The surface this nanobody covered on its target, a DUF6440 domain-containing protein from Actinomyces, ran from an exposed strand across a hydrophobic patch to the loops near the C-terminus. The structures were computed rather than measured, and so was every judgment of whether a mutation strengthened, weakened or preserved binding.

Target: MFKRKNKTATNDRFETVSRGRVPGTTIQDVVLRDRQTGVCYLLTSWGYGTGLSPLLDAEGKPVVLDDKPATTR

Starting nanobody: QVQLVESGGGLVQAGGSLRLSCAASGFTLSDNYTRWYRQAPGKEREWVAAISAEDGSTYYADSVKGRFTISRDNAKNTVYLQMNSLKPEDTAVYYCNVLKFDSGPGLQAYWGQGTQVTVSA

Modelled complex:
């Protein structure tokens, strides 16, 4: 186990990019971002079930959000 | 239905301050990652600052650290950019940007119309 990096002050690896509900349902969709890599994940929950998958674009590649410059052009 | 409207731009002397606002309608800002970008004439759009959904973690480009502060007022559904110690090189159109996941189109970027900031010597 390596020492905590002095550059980052947070222990929270993931942050919320977007949270919403599917209209007319109890289904929640949450996009999470790994702060270290920028890789995004889709977390979906409904009733008793929860699923987690990498968020993929139309070509089947993981969506990556880079804070600088974090755009998907 | 999703709309972002920037305001608060204007002409200011170097060393001065401005506060930009980005008012959102059609969705809840605190549920979504919000960013400020700027674009000077003839240059590419550049990222300035970001505020994370929910916990409100903030991030800044090196060129603005210590001078600019991004914040969010959830009751007003509005994100702000407080710009202090302005320099002529901060002159640009400033854009608000939101990343929002919709079950149909997926993760989408939404942009406001922009607000002009001009910093005179």
């Amino acid at each position: 186990m390596f020492k905590r990096k002095n550059k980052t002050a947070t222990n929270d690896r993931f942050e919320t990019v977007s949270r919403g509900r599917v209209p007319g349902t109890t289904i929640q969709d949450v996009v999470l971002r790994d702060r270290q890599t920028g890789v995004c994940y889709l977390l979906t929950s409904w009733g008793y079930g929860t699923g987690l998958s990498p968020l993929l674009d139309a070509e089947g590649k993981p969506v990556v959000l880079d804070d600088k410059p974090a755009t998907t052009r | 239905q999703v709309q972002l409207v920037e305001s608060g731009g204007g002409l200011v002397q170097a060393g001065g301050s401005l506060r930009l606002s980005c008012a959102a309608s059609g969705f809840t800002l605190s549920d979504n990652y919000t960013r400020w970008y700027r674009q000077a004439p003839g240059k590419e759009r550049e990222w300035v600052a970001a505020i994370s959904a929910e916990d409100g973690s903030t991030y800044y480009a090196d060129s603005v650290k210590g001078r600019f502060t991004i914040s969010r007022d959830n009751a007003k559904n509005t994100v702000y950019l407080q710009m202090n110690s302005l320099k002529p090189e901060d002159t640009a159109v400033y854009y608000c940007n939101v990343l929002k996941f919709d079950s149909g189109p997926g993760l989408q970027a939404y942009w406001g119309q922009g607000t002009q900031v001009t910093v005179s010597a």

Numbering is sequential along each chain, with no antibody scheme applied. At the start, CDR1 and CDR2 lay along the target's E15 to R19, CDR3 covered its V17, V31, L42 and L55, and framework residues met its D67 to T71. Each design was built on the best so far, the template, and compared with it.

The first mutation was S103→H in CDR3, where the serine only grazed the target's D29. The predicted verdict was unchanged binding. The histidine hydrogen-bonded to D29 and rested on the target's V22, to no evident benefit, and the template stayed as it was.

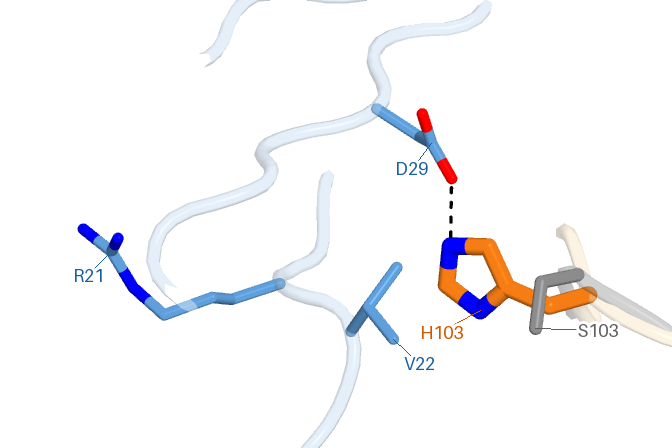
S103→H near target R21, V22 and D29, with the old side chain gray, the new one orange and target residues blue. Only one of the repeated predictions is pictured each time, with dashes for its possible hydrogen bonds; the discussion ignores those that don't recur across predictions.

S57→K replaced a CDR2 serine that brushed the target's R35. Predicted affinity was flat. The lysine brought a like charge near that arginine, apparently at little cost, and was not kept.

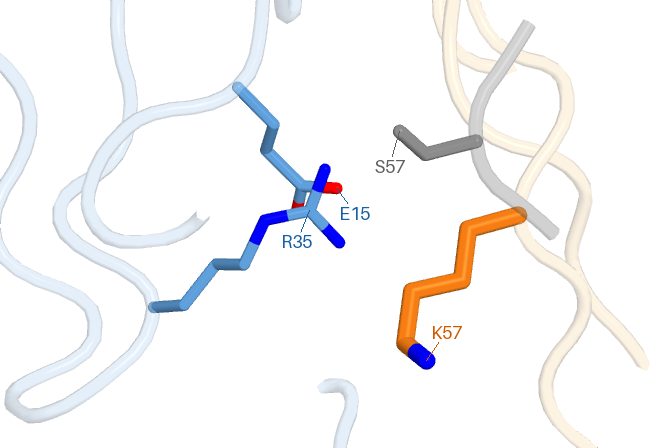
S57→K with target E15 and R35.

Y33→R changed a CDR1 tyrosine that lay against the target's V17 and shared a backbone hydrogen bond with it. The mutation appeared beneficial to predicted binding and entered the template. Arginine preserved both contacts and added salt bridges to the target's E15 and D67, while the binder's R35 and Y37 also engaged D67. Linking two acidic residues presumably outweighed having the target's own R33 nearby.

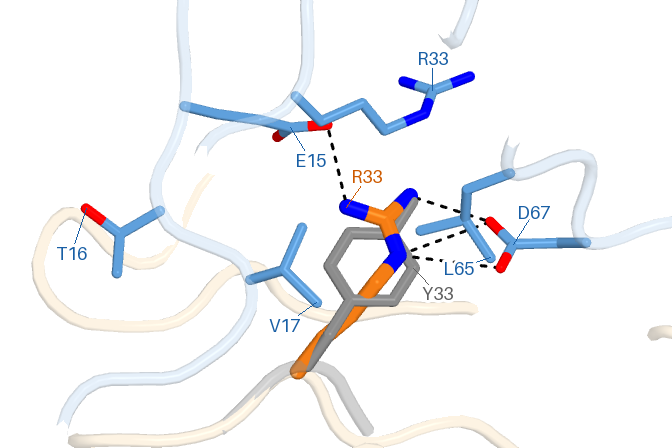
Y33→R with target E15, V17, R33 and D67.

S103→H was then tried on this new template, where the serine still scarcely reached the target's D29. The variant was predicted to be the stronger binder and was carried forward. Histidine again met D29 and V22, but now also the target's P23 and R21 backbone, and the binder's F101 and P105 gained packing. CDR3 seemed better seated in this background, a reminder that a mutation's value can depend on the rest of the sequence.

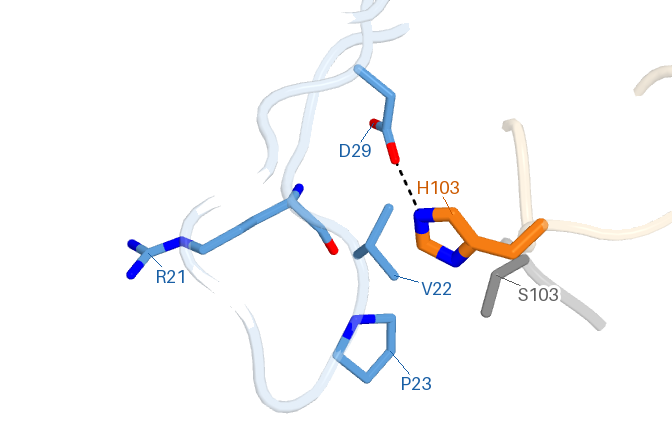
S103→H with target R21, V22, P23 and D29.

K100→L removed a CDR3 lysine in marginal contact with the target's S18. In the model, recognition was severely impaired. Leucine was just as marginal, and the binder's Y59 lost its packing on target E15. The contacts did not explain so large a drop, and lysine stayed.

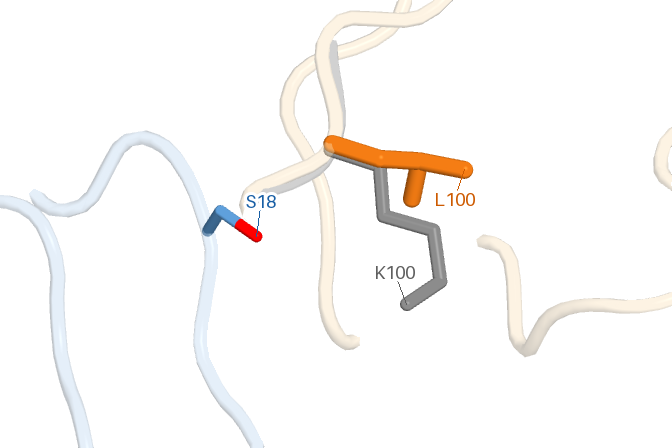
K100→L with target S18.

A53→Q enlarged a CDR2 alanine that sat against the target's T16, their backbones hydrogen-bonded. The complex was predicted to bind less well. Glutamine reached both T16 and V17, but the binder's neighboring E54 stopped packing on target R19. The bulkier side chain may have disturbed a close fit, and it was dropped.

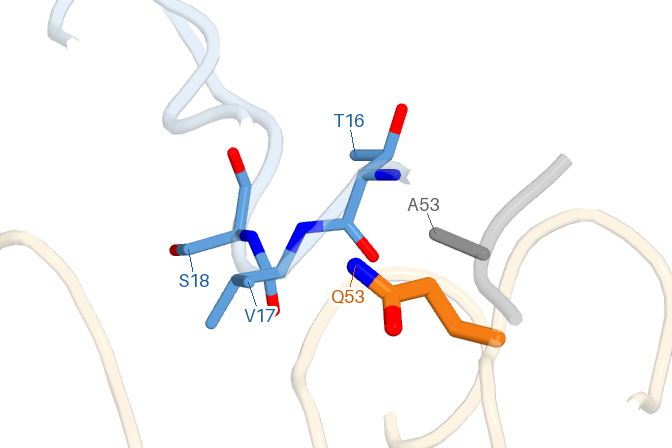
A53→Q with target T16, V17 and S18.

One design combined N32→H, S52→V and D55→E. The original residues had, respectively, hydrogen-bonded to the target's S18, hydrogen-bonded to its E15 and formed a salt bridge with its R35. The computed verdict was improved binding, and all three joined the template. H32 kept the hydrogen bond, V52 packed on E15 instead of bonding to it, and E55 kept the salt bridge, though it approached the like-charged E15. No single mutation could be credited.

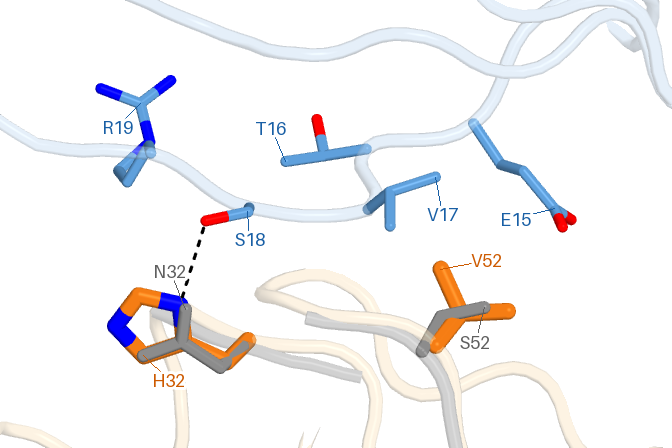
N32→H and S52→V along target E15 to R19.

R33→H replaced the binder arginine that bridged the target's E15 and D67 and lay on its V17 and L65. Predicted affinity fell sharply. Histidine retained only the V17 contacts, and the binder's Y37 lost its hydrogen bond to the D67 backbone. Shorter and mostly uncharged, histidine probably could not link the two acids.

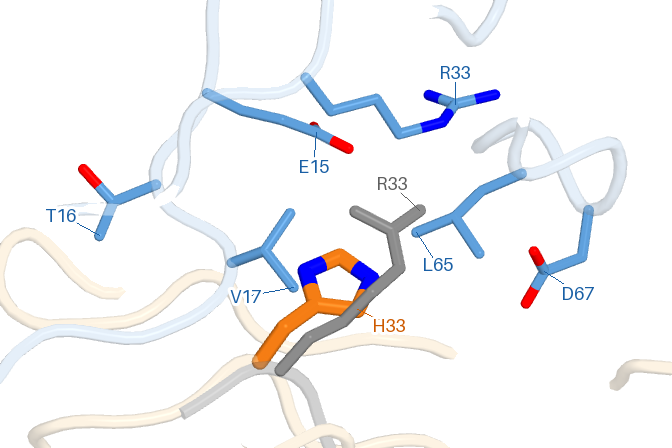
R33→H with target E15, V17, L65 and D67.

R33→I put a branched hydrophobic residue in place of the same bridging arginine. This appeared detrimental to binding in the model. Isoleucine held on to target V17, but both salt bridges went, as did the Y37 hydrogen bond to target D67. Hydrophobic contact seemingly could not replace the charge, and the template kept arginine.

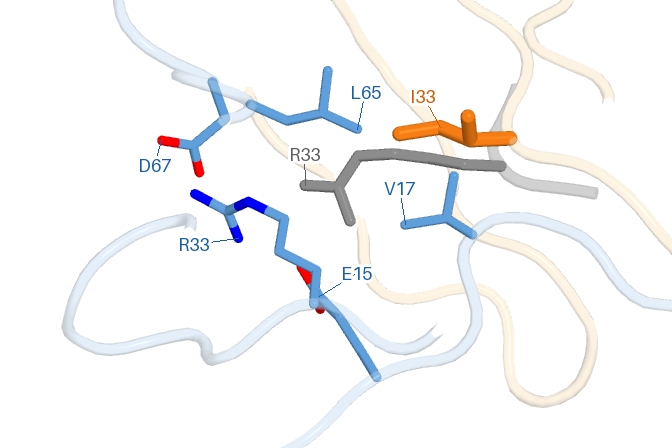
R33→I with target E15, V17, L65 and D67.

R33→Y, S57→L and L99→Y came together, altering that arginine, the serine beside the target's R35, and a CDR3 leucine resting on the target's V17 and L65. Against the template, this was predicted to be a far weaker binder, and it was discarded. No reliable docking arrangement emerged. Losing the arginine probably contributed, but the starting design had accommodated tyrosine there, so the other mutations may have mattered too.

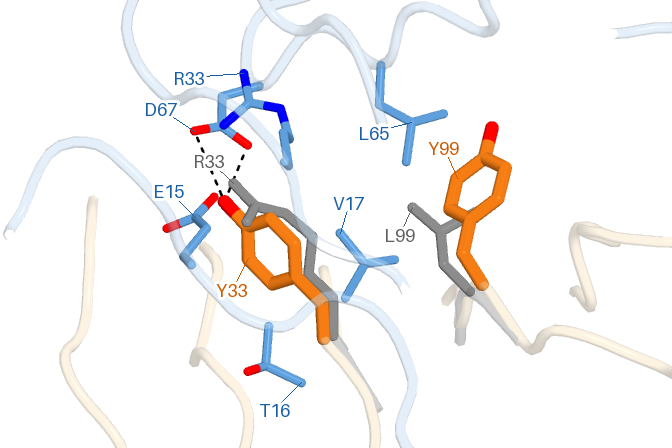
R33→Y and L99→Y with target E15, V17, L65 and D67.

L107→I reshaped a CDR3 leucine nestled among the target's V17, V31 and L55. According to the model, recognition was probably intact. Isoleucine lost L55 but still covered both valines, which seemed sufficient. With nothing gained, leucine remained.

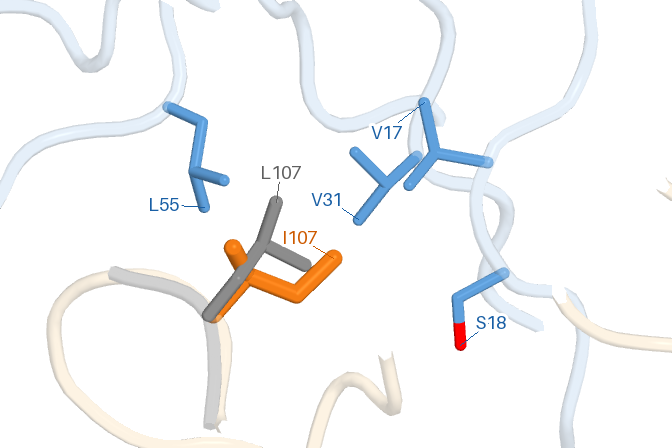
L107→I with target V17, V31 and L55.

A109→S changed a CDR3 alanine that skimmed the target's T71 and T72. Computed binding was unchanged afterward. The serine made no lasting contact, as might be expected at the rim of an interface, and was not adopted.

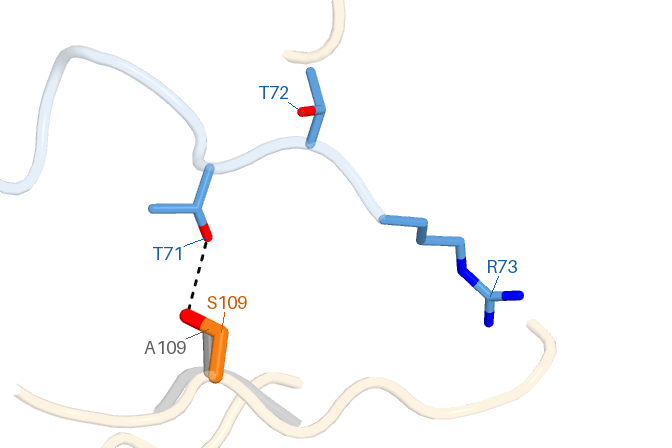
A109→S with target T71, T72 and R73.

R35→Y replaced the binder's other CDR1 arginine, which packed against the target's D67 and formed a salt bridge with it. The predicted verdict was reduced binding. Tyrosine lay on target P69 instead, and the binder's Y37 lost its hold on D67 and A70. This loop of the target apparently preferred a positive partner, and arginine was retained.

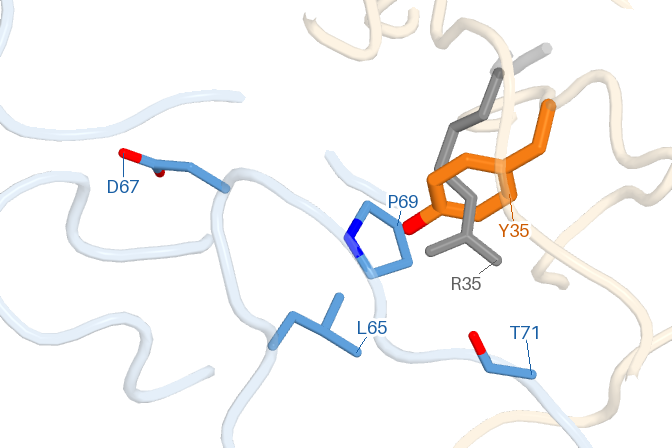
R35→Y with target L65, D67, P69 and T71.

F101→Y added a hydroxyl to the CDR3 ring covering the target's D29, V31, L42 and L55. Predicted affinity held level. All that packing survived, along with a backbone hydrogen bond to target S18, suggesting that the ring did the work. The template kept phenylalanine.

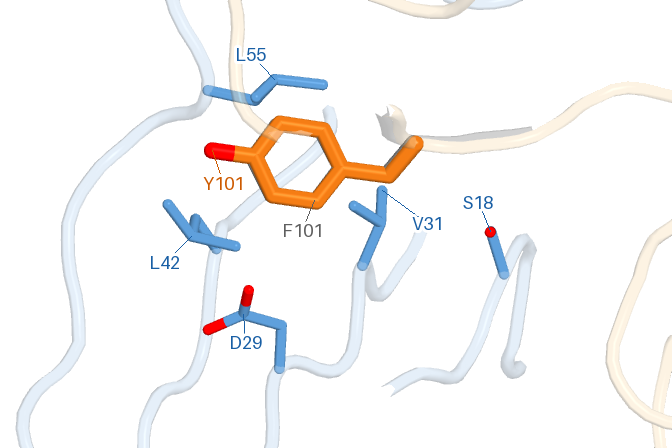
F101→Y with target S18, D29, V31, L42 and L55.

R33→F exchanged the arginine between the target's E15 and D67 for an aromatic ring. The model found this strongly detrimental to binding. The V17 contacts persisted, but both salt bridges vanished, and the binder's R35 and Y37 also let go of D67. Like the other substitutes here, phenylalanine lacked the charge that seemed to organize this region, and it was set aside.

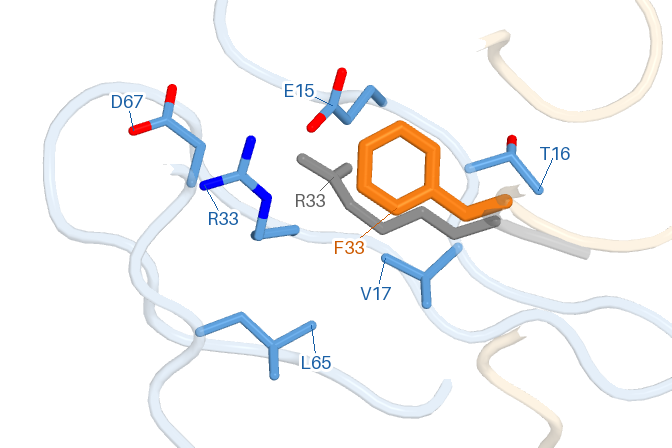
R33→F with target E15, V17, L65 and D67.

D31→T, G106→L and L107→F were made together. The aspartate had lain on the target's R19, the glycine had paired its backbone with target L56, and the leucine had touched target V17, V31 and L55. The variant was predicted to be much weaker than the template and went no further. T31 kept only its backbone bond, L106 lost the pairing and leaned on target D57, and F107 reached on to target C40 and V63. The binder's E54 and L99 lost contacts too. Extra bulk may have shifted CDR3, though no mutation was isolated.

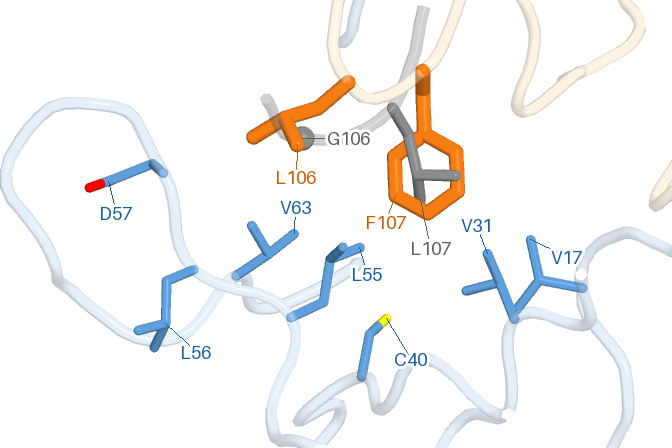
L107→F and G106→L with target V17, V31, L55, L56 and D57.

E55→H, F101→I and L107→R changed the glutamate paired with the target's R35 and two CDR3 residues covering its hydrophobic patch. Recognition was predicted to suffer badly, and the template stood. The model could not place the binder with confidence. A charge pushed into the hydrophobic patch was a plausible cause, but so were the missing ring and salt bridge.

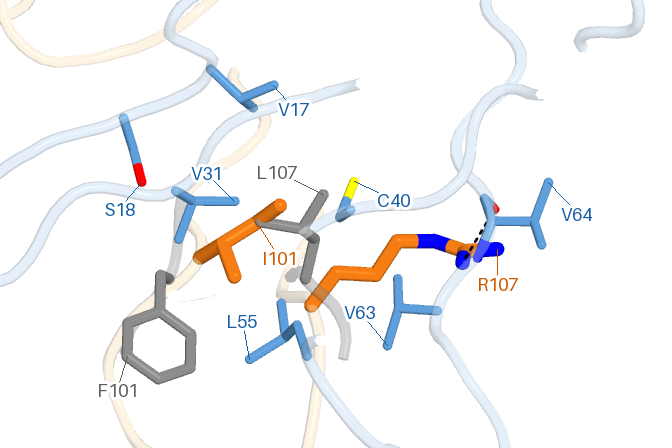
F101→I and L107→R with target V17, V31, L55 and V63.

The best design overall carried N32→H, Y33→R, S52→V, D55→E and S103→H. It was predicted to bind far better than the start, with a confidently modelled interface.

Final nanobody: QVQLVESGGGLVQAGGSLRLSCAASGFTLSDHRTRWYRQAPGKEREWVAAIVAEEGSTYYADSVKGRFTISRDNAKNTVYLQMNSLKPEDTAVYYCNVLKFDHGPGLQAYWGQGTQVTVSA

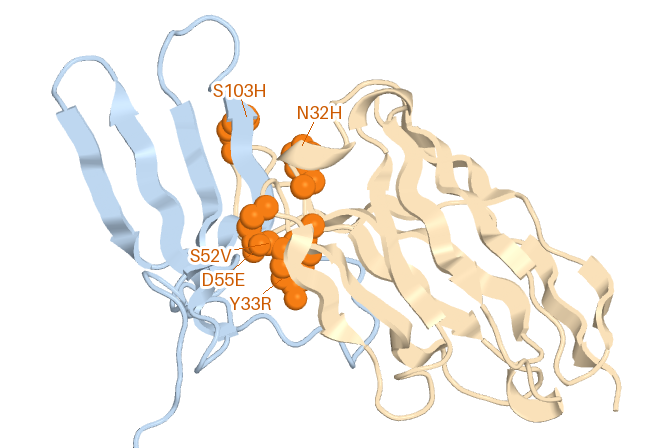
The final complex, with the target pale blue, the binder pale orange and side chains differing from the start as orange spheres.

For this target, the predictions favored above all an arginine at binder position 33, linking the target's E15 and D67, supported at D67 by the binder's R35 and Y37. Over the hydrophobic patch they favored an aromatic ring at binder position 101 and leucine or isoleucine at 107, alongside L99. Along the target's exposed strand, the preferred binder had a small residue at 53, acids at 54 and 55 facing the target's R19 and R35, and the H32, V52 and E55 combination. Histidine at 103 helped in the background containing the binder's R33, while positions 57 and 109 tolerated the single substitutions tried.

The predictions argued against removing the positive charge at binder position 33, 35 or 100, and against enlarging A53. More tentatively, since those mutations came in groups, they disfavored bulk at G106 and a large or charged side chain at 107.